The target was a DUF4180 domain-containing protein from Chlorobiaceae: MGIQYTLKIDGDILFVTASGSDESPSDVEEYTSALLKICLENGVRRALCDETAVTTSLNTLDTYEIGMFLSKTIPTWLKIAIVFDPDTSFDLRFFESLVVNRGQQIKIFADTGSAMTWLLD

The starting binder was an antibody Fv: VH: EVQLLESGGGLVQPGGSLRLSCAASGFTISSYAMSWVRQAPGKGLEWVSAILAYVDIGYYADSVKGRFTISRDNSKNTLYLQMNSLRDEDTAVYYCAKEGEDGSGNGLEDWGQGTLVTVSS VL: DIQMTQSPSSLSASVGDRVTITCQASQDINKYLNWYQQRPGKAPKLLIFEATSLQTGVPSRFSGSGSGTDFTFTISSLQPEDIATYYCQQGSSPRLTFGQGTKLEIK

Predicted starting complex, target first:
């Protein structure tokens, strides 16, 4: 169901490799909540989420709902870099604009190198 | 005016259980991260547990993890701390506290008066 | 977890004196350091957040400074009502930690 992932903690960084499919807002909400619990339990302030193997069928309304969920729930002290397949049809820039509404440190990248550079800055 | 009122403290034997309540007024309890902080007699402050704003994700100090559960009931605007398997070292005044805006885990802006828990054989 | 070390553990000062309390973090916490006042038998009260910012309603004689690992709390002219125990607390990690406290008394 939804999104599968593996994870590793190195220092104060959580590394996530995700796969599967975003078929509804609840798939993303469950995944996000699980990652938040791990960050909180381990005192982690940074996450690199490799979602290049995640496929998405979310429409514009779904994207808006997820953006609003993340803008409420992601704490401003948590820095998250997301790596997405650059060939996706998903509107990454619209999504990004929704999630940073309260000054959240969330950014989307096409490659792991750029993501890590930003995450460590 | 923000107000927090703790209750449910008392005398309990080691291994026993208590449930603490914190009735909130002047703000919506689901919109802020909330913490429990305790103070053993004559000692300093020790953070015990917190719950995120907007989602019911709780996290715990190592000394209480697996024994204590933080929760809230939004319809009653009330925070709870379920304490199981109590030990002598859990004897303390327990405060509930509201974090500042954005649930960043920064400062604890508002505190209740505290409720005393005594664990004694 | 991040350890917070306060100095001194206690001090006595006269009304009008400048009082200084220090706090050291076991790792870099940027500006995410808060100061609390706890009067005897009362709950703690937030005085200063993010190292230097005064909470609403806090008198200007209270101030904070520092960043990284070394922080200072100052009362510029001690008043009788300032008798309390003072705590620093880091908020850099979501797993909050407090200093051991500094008990302040009037001579």
């Amino acid at each position: 169901m939804g999104i599968q992932y593996t994870l590793k903690i190195d220092g104060d960084i959580l590394f996530v490799t995700a796969s599967g499919s975003d078929e509804s807002p609840s798939d993303v909400e469950e995944y996000t909540s699980a990652l938040l619990k791990i960050c909180l339990e381990n005192g982690v302030r940074r996450a690199l989420c490799d979602e290049t193997a995640v496929t998405t069928s979310l429409n514009t309304l779904d994207t808006y709902e997820i953006g609003m969920f993340l803008s409420k729930t992601i704490p401003t002290w948590l820095k998250i870099a997301i790596v997405f397949d650059p060939d996706t049809s998903f509107d990454l820039r619209f999504f990004e604009s929704l999630v940073v509404n309260r000054g959240q440190q969330i950014k989307i990248f096409a490659d792991t190198g750029s993501a890590m550079t930003w995450l460590l800055d | 005016e923000v107000q927090l009122l703790e209750s449910g403290g008392g005398l309990v034997q080691p291994g026993g259980s208590l449930r603490l309540s914190c009735a909130a007024s002047g703000f919506t309890i689901s919109s802020y991260a909330m913490s429990w902080v305790r103070q053993a007699p004559g000692k300093g402050l020790e953070w015990v547990s917190a719950i995120l704003a907007y989602v019911d994700i709780g996290y715990y100090a190592d000394s209480v993890k697996g024994r204590f559960t933080i929760s809230r009931d939004n319809s009653k605007n009330t925070l709870y701390l379920q304490m199981n398997s109590l030990r002598d070292e859990d004897t303390a005044v327990y405060y509930c506290a509201k974090e500042g805006e954005d649930g960043s885990g920064n400062g604890l802006e508002d505190w209740g008066q505290g409720t005393l828990v005594t664990v004694s054989s | 977890d991040i350890q917070m070390t306060q100095s001194p553990s206690s001090l006595s000062a006269s009304v009008g004196d400048r009082v200084t309390i220090t706090c050291q973090a076991s790792q870099d916490i940027n500006k995410y350091l808060n100061w609390y006042q706890q009067r005897p038998g009362k709950a703690p009260k937030l005085l200063i957040f993010e190292a230097t910012s005064l909470q609403t309603g806090v008198p200007s004689r209270f101030s904070g400074s520092g960043s990284g690992t070394d922080f200072t709390f100052t009362i510029s002219s001690l008043q009788p009502e300032d008798i309390a125990t003072y705590y620093c607390q880091q908020g850099s990690s979501p797993r909050l930690t407090f200093g051991q406290g500094t008990k302040l008394e009037i001579k």

Residues are numbered sequentially along each chain, not by an antibody scheme. Binder residues carry VH or VL, and all others belong to the target. Every structure and binding effect here is a computed estimate, plausible but never measured.

The site combined two helical stretches with neighbouring loops. CDR-H2 covered the helices: VH Leu52 and Tyr59 lay against Leu40, VH Ile57 against Ser33, Leu36 and Lys37, VH Val55 against Phe69 and Thr73, and VH Tyr54 against Lys72. On the loops, VH Asp102 touched Thr76 and formed a salt bridge with Arg102, the VL Ser92 backbone hydrogen-bonded to Arg45, and VL Pro94 sat against Leu40, Gly43 and Trp77. Each candidate was built from and compared with the best design so far, the incumbent.

## Candidate 1

VL Y32R replaced a CDR-L1 tyrosine that only grazed Arg45. Predicted binding was reduced. The complex had no reliable pose, so the new contacts could not be read. A positive charge near Arg45 may have been unwelcome in these surroundings.

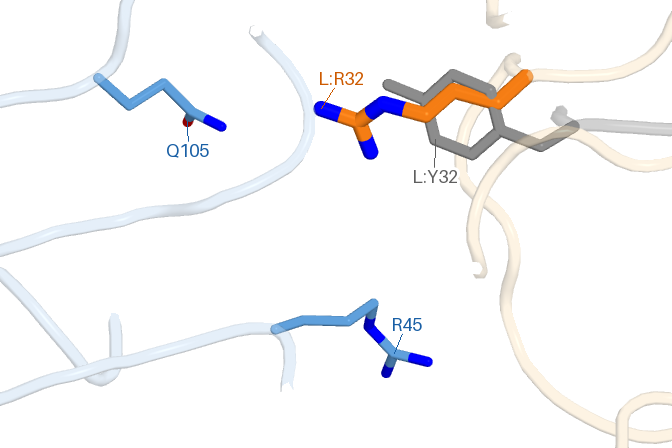
VL Y32R is shown with Arg45 and Gln105, with the old side chain in gray, the new one in orange and target residues in blue. These views use one predicted model apiece and draw its polar contacts as dashes; the text counts only contacts that most of the models share.

## Candidate 2

VH Y59N exchanged the CDR-H2 ring resting on Leu40 for a short amide. The modelled interaction got weaker, and the binder could not be placed with confidence. Asparagine probably offered too little nonpolar surface to cover the leucine well.

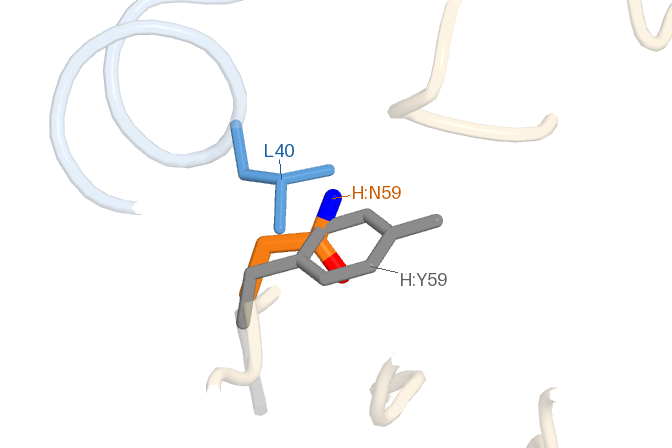
VH Y59N is shown with Leu40.

## Candidate 3

VH S104R put a long, charged side chain at a CDR-H3 position with no lasting target contact. It was predicted to diminish binding. The arginine found no steady partner, and VH Asp102 lost its packing on Thr76, suggesting that the loop had been disturbed.

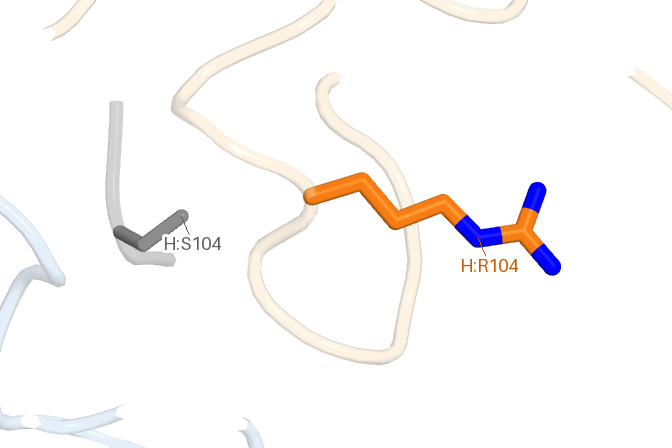
VH S104R is shown with the old binder laid onto the new pose and no target residue close enough to draw.

## Candidate 4

This candidate combined VH N106Q with VL Y32R+S93G. VH Asn106 in CDR-H3 had no steady contact, VL Tyr32 skimmed Arg45, and VL Ser93 in CDR-L3 just reached Gly43. Predicted binding was improved, and the candidate became the incumbent.

VH Gln106 packed against Trp77 and hydrogen-bonded to it. VL Arg32 also lay against Trp77 and bonded to the Thr76 backbone, while VL Gly93 brushed Arg45 and Trp77. VH Asp102 lost its packing and salt bridge, and VL Ser92 its bond to Arg45.

Glutamine and arginine both have the reach to lie along an indole ring while presenting polar tips, and enclosing Trp77 probably outweighed the losses. Since VL Y32R alone had lowered predicted binding, any benefit from it apparently depended on its companions.

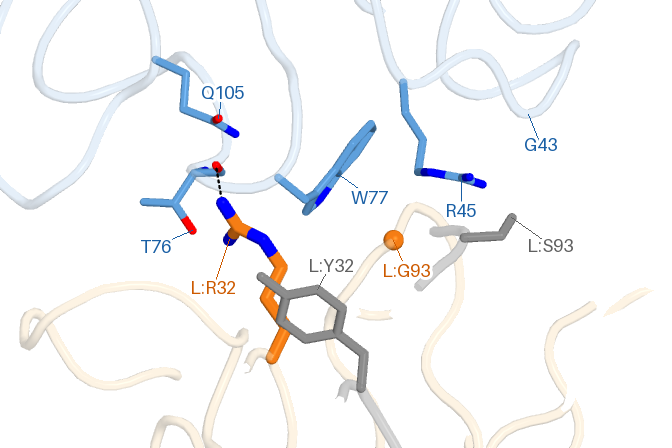
VL Y32R+S93G is shown with Gly43, Arg45, Thr76, Trp77 and Gln105.

## Candidate 5

VH L52I+A53S+Y54S altered consecutive CDR-H2 residues. In the incumbent, VH Leu52 lay against Leu36 and Leu40, VH Ala53 grazed Lys72 and Thr73, and VH Tyr54 rested on Lys72. The modelled interaction weakened.

VH Ile52 kept both leucines, VH Ser53 brushed Lys72, and VH Ser54 traded packing for a hydrogen bond to the Lys72 backbone. VH Asp102 recovered its original contacts, and VL Gln27 bonded to Arg45. These polar gains may not have repaid the loss of nonpolar cover, though no single substitution could be blamed.

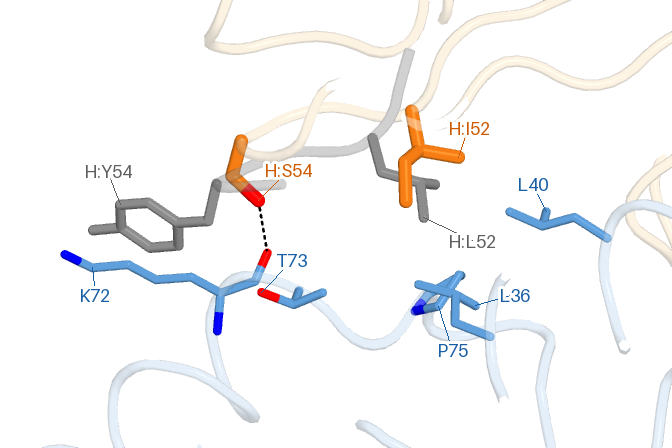
VH L52I+Y54S is shown with Leu36, Leu40, Lys72, Thr73 and Pro75.

## Candidate 6

VH G105S was paired with VL S92K. The CDR-H3 glycine had no steady partner, and the CDR-L3 serine lightly touched Arg45 and Trp77. Together they were predicted to diminish binding.

VH Ser105 stayed out of contact, while VL Lys92 pressed against Arg45, bringing like charges together. The VL Gly93 backbone gained a bond to Arg45, but VL Arg32 lost its packing on Trp77. Charge repulsion was a likely contributor.

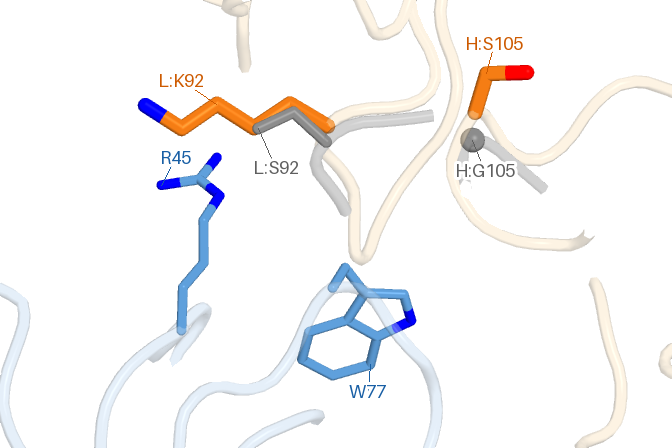
VL S92K and VH G105S are shown with Arg45 and Trp77.

## Candidate 7

VL G91S added a small side chain to a CDR-L3 residue at the fringe of Trp77. Predicted binding was essentially unchanged, and the incumbent stayed. The serine made the same faint contact. VH Gln106 stopped packing on Trp77, at no evident cost.

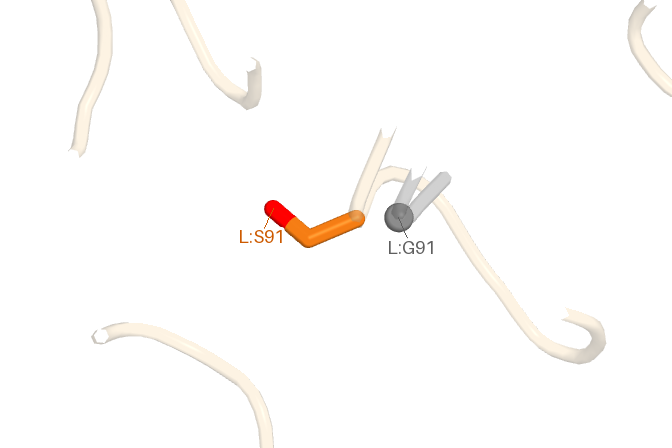
VL G91S is shown with no target residue close enough to draw.

## Candidate 8

VH Y54L swapped the CDR-H2 tyrosine lying on Lys72 for an aliphatic residue. The modelled interaction got stronger, and this became the incumbent.

VH Leu54 kept Lys72 and also reached Phe69, while the VH Ala53 backbone gained a hydrogen bond to Thr73. As the only substitution, leucine could take the credit. It probably fitted between the phenyl ring and the lysine's hydrocarbon stem better than tyrosine, letting the loop settle against the helix.

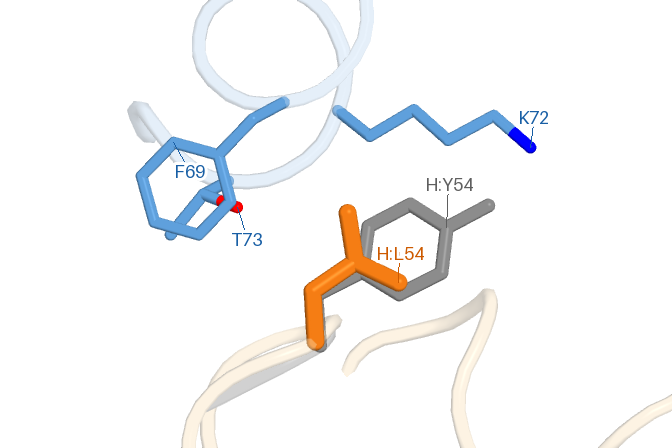
VH Y54L is shown with Phe69, Lys72 and Thr73.

## Candidate 9

VH L52F enlarged the CDR-H2 residue that sat against Leu36 and Leu40. Predicted binding was reduced. Phenylalanine kept both partners and added Pro75, so the contacts did not explain the result. The rigid ring may have been too bulky for a space that leucine already filled.

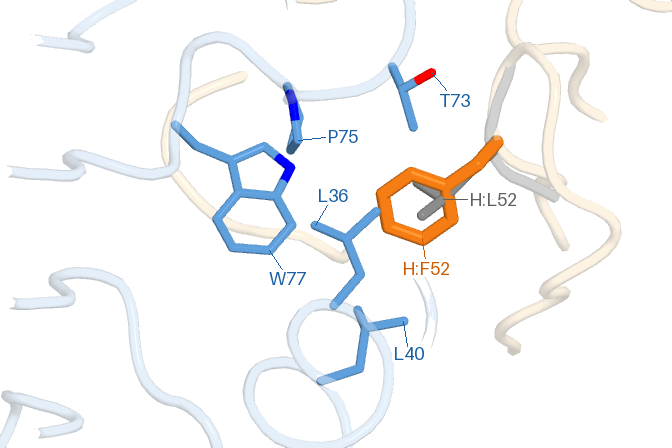
VH L52F is shown with Leu36, Leu40, Thr73, Pro75 and Trp77.

## Candidate 10

VL G93Y placed an aromatic ring where the CDR-L3 glycine had brushed Arg45 and Trp77. Predicted binding held about level, and the substitution was not kept. The tyrosine packed on Arg45 and hydrogen-bonded to it, a gain perhaps offset by the loss of glycine's backbone freedom.

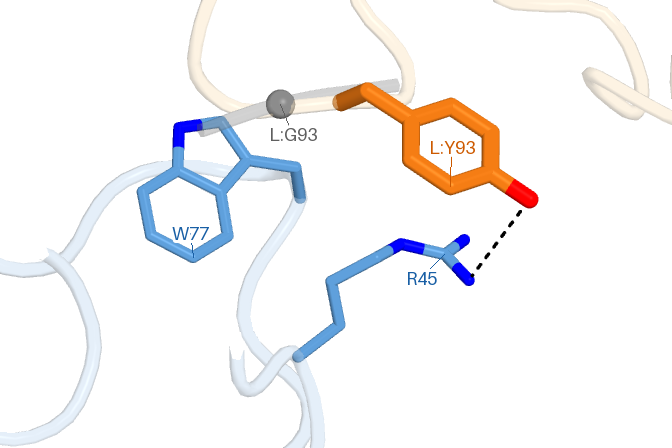
VL G93Y is shown with Arg45 and Trp77.

## Candidate 11

VH G107I in CDR-H3 came with VL R95H in CDR-L3. Neither original residue held a steady contact with the target. The pair was predicted to boost binding and was carried forward as the incumbent.

Neither new residue made a steady contact either. However, VH Ser104 now packed on Pro75 and formed a backbone-to-backbone hydrogen bond with Thr76, while VH Gln106 lost its bond to Trp77. The effect was presumably indirect: isoleucine may have restrained CDR-H3 in a useful shape, or removing the arginine may have helped near a site rich in basic residues. Their contributions were not separated.

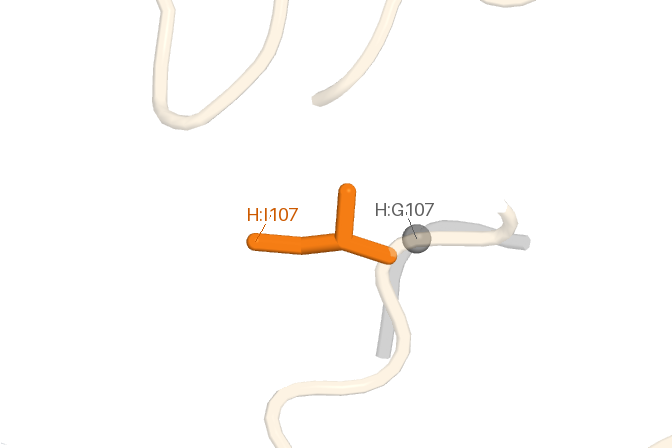
VH G107I is shown with no target residue close enough to draw.

## Candidate 12

VH D102S was combined with VL S92T+P94A. VH Asp102 by now only grazed Thr76, Arg102 and Gln104. The VL Ser92 backbone was again bonded to Arg45, and VL Pro94 lay against Gly43, Arg45 and Trp77. The modelled interaction got weaker.

VH Ser102 bonded to Gln104 and the Ser71 backbone, and VH Glu101 formed a salt bridge with Arg102. However, VL Thr92 merely brushed Trp77, and VL Ala94 kept only Trp77. VH Ser104 lost Pro75 and Thr76, and VL Arg32 its packing on Trp77. The new polar links apparently could not replace the close fit around these loops.

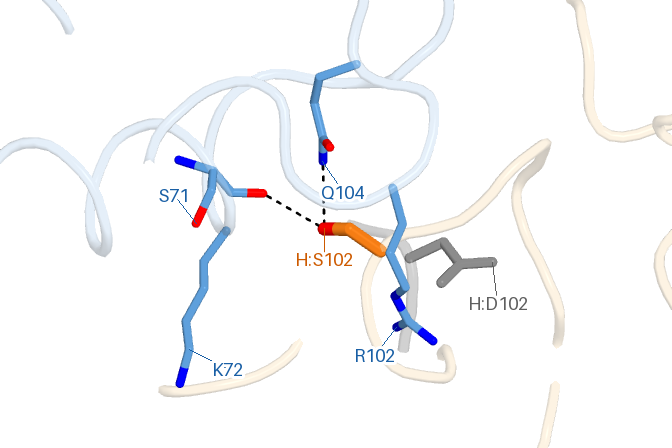
VH D102S is shown with Ser71, Lys72, Arg102 and Gln104.

## Candidate 13

VH S30N+S31D in CDR-H1 and VL L96P in CDR-L3 changed residues without steady target contacts. Predicted binding was about the same, so the incumbent stood. VH Asp31 just reached Lys72, the other new residues stayed clear, and VH Gly103 gained a backbone bond with Ser71. These additions were probably too peripheral to matter.

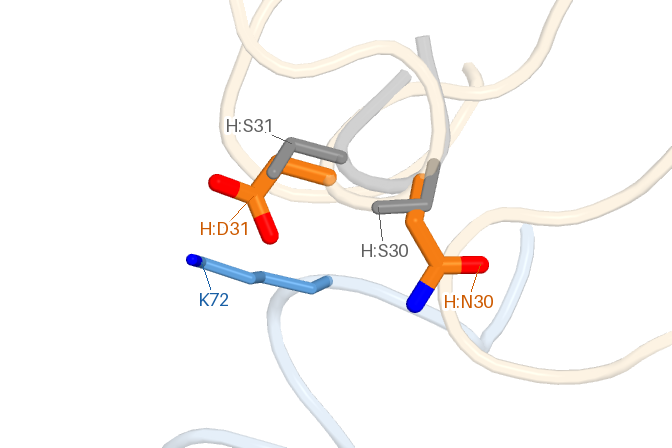
VH S30N+S31D is shown with Lys72.

## Candidate 14

VL L96P was tried alone, again replacing a leucine with no steady partner. The modelled interaction was effectively unchanged, and the leucine stayed. The proline made no lasting contact, and although VL Pro94 lost its packing on Arg45, CDR-L3 seemed to tolerate the restriction.

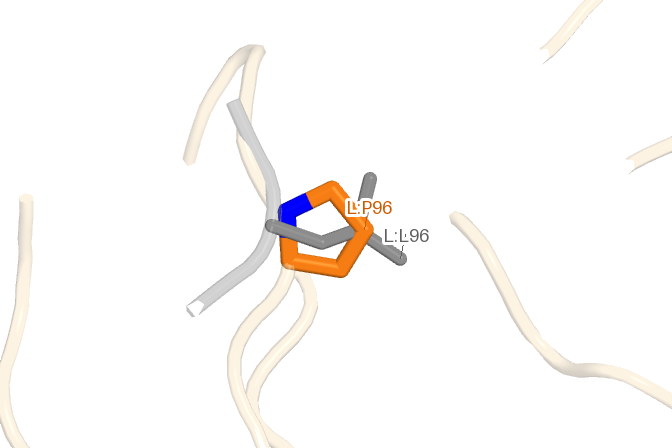
VL L96P is shown with no target residue close enough to draw.

## Candidate 15

VH L54I+Y59N altered the CDR-H2 leucine against Phe69 and Lys72 and the tyrosine against Leu40. The combination was predicted to diminish binding.

VH Ile54 kept its partners and added Thr73, which VH Val55 lost. VH Asn59 still touched Leu40, but VH Ser104 came away from Pro75 and Thr76. Asparagine was the likelier culprit, having lowered predicted binding by itself in candidate 2, although isoleucine's branching may also have shifted the fit.

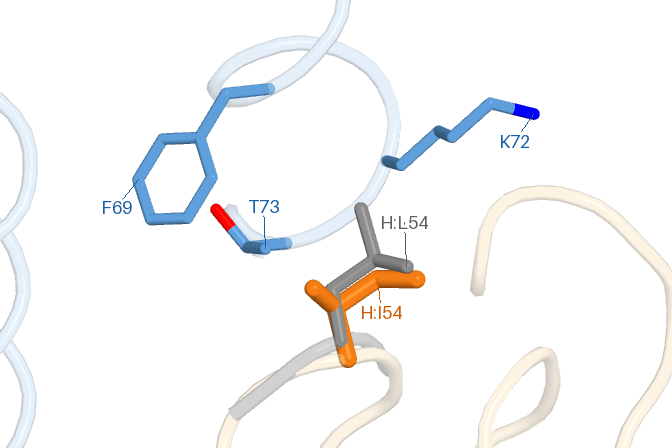
VH L54I is shown with Phe69, Lys72 and Thr73.

## Candidate 16

VH V55Q+G105T was joined with VL R32Q. VH Val55 lay against Phe69 and Thr73, and VH Gly105 skimmed Thr76. VL Arg32 packed on Thr76 and Trp77 and bonded to the Thr76 side chain and backbone. Predicted binding was reduced.

VH Gln55 kept Phe69 and bonded to Ser33 but left Thr73. VH Thr105 packed on Pro75 and bonded to Thr76, and VH Asp102 touched Ser71. Meanwhile VH Ser104 lost its hold, VL Pro94 left Gly43, and VL Gln32 only grazed Thr76 and Trp77. The threonine seemed to replace existing contacts, leaving the loss of the arginine's grip uncompensated, though no substitution was isolated.

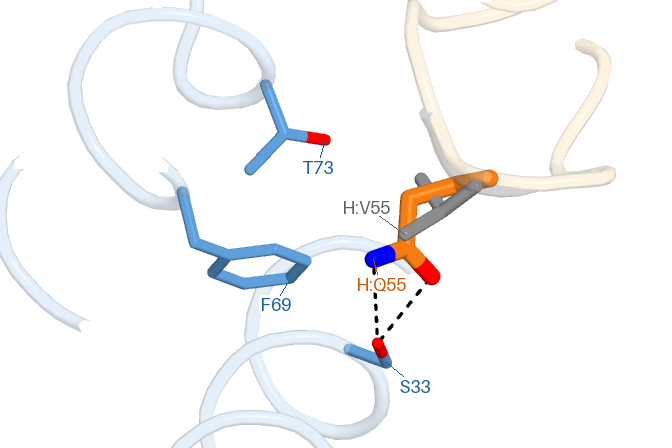
VH V55Q is shown with Ser33, Phe69 and Thr73.

## Candidate 17

VH S31D+G100P and VL L96P changed positions in CDR-H1, CDR-H3 and CDR-L3 that had no steady target contact. Predicted binding showed no clear change, and the incumbent remained.

VH Asp31 brushed Lys72, and neither proline engaged the target. VH Glu101 gained packing and a salt bridge with Lys72, and VH Gly103 a backbone bond with Ser71. An exposed salt bridge competes with water, which may explain why it added so little.

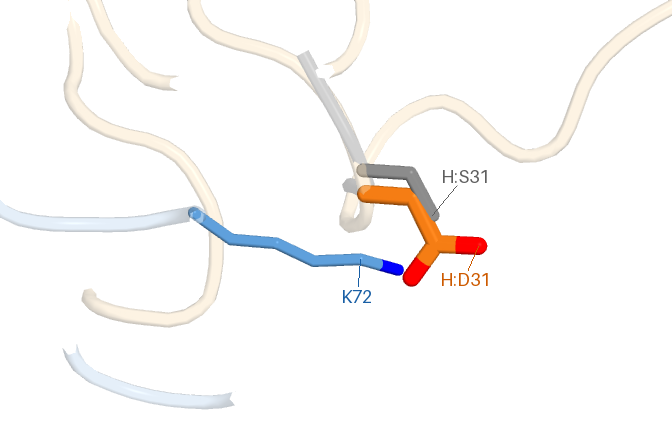
VH S31D is shown with Lys72.

## The final design

The best design was candidate 11, carrying VH Y54L+N106Q+G107I and VL Y32R+S93G+R95H. Its predicted binding was greatly improved over the start, and its interface was modelled with confidence.

Final sequence: VH: EVQLLESGGGLVQPGGSLRLSCAASGFTISSYAMSWVRQAPGKGLEWVSAILALVDIGYYADSVKGRFTISRDNSKNTLYLQMNSLRDEDTAVYYCAKEGEDGSGQILEDWGQGTLVTVSS VL: DIQMTQSPSSLSASVGDRVTITCQASQDINKRLNWYQQRPGKAPKLLIFEATSLQTGVPSRFSGSGSGTDFTFTISSLQPEDIATYYCQQGSGPHLTFGQGTKLEIK

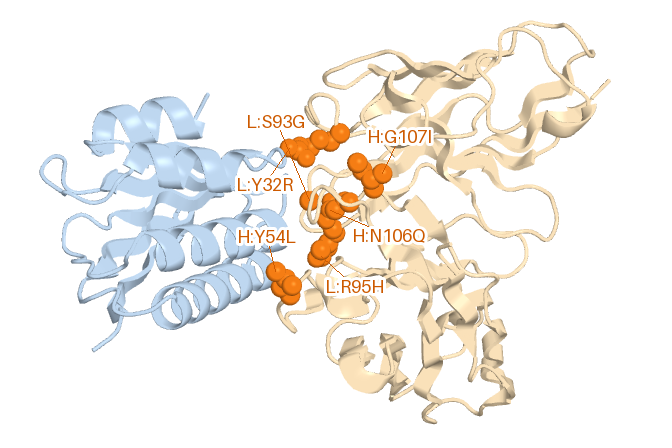
The final complex is shown with the target in pale blue, the binder in pale orange and the side chains that differ from the start as orange spheres.

## What the target wanted

On the helices, the predictions favored well-fitted hydrophobic residues in CDR-H2: VH Leu52 on Leu36 and Leu40, VH Leu54 on Phe69 and Lys72, VH Val55 on Phe69 and Thr73, VH Ile57 on Ser33 and Lys37, and VH Tyr59 on Leu40. Leucine at VH 54 was the only improvement traced to a single substitution.

On the loops, they favored long polar side chains at VH 106 and VL 32 and proline at VL 94, all gathered around Trp77. VL Arg32 also bonded to Thr76, but was favored only in combination. Small residues supplied backbone hydrogen bonds, VH Ser104 to Thr76 and VL Ser92 and Gly93 to Arg45. VH Ile107 and VL His95 were favored as a pair, probably acting indirectly.

The predictions argued against phenylalanine at VH 52, asparagine at VH 59 and arginine at VH 104. From combined substitutions, they also cautioned against polar residues at VH 54 and 55 and lysine at VL 92 beside Arg45. New salt bridges and peripheral hydrogen bonds brought no clear predicted gain, and designs that disturbed the hold of VH Ser104 on Pro75 and Thr76 consistently had weaker modelled binding.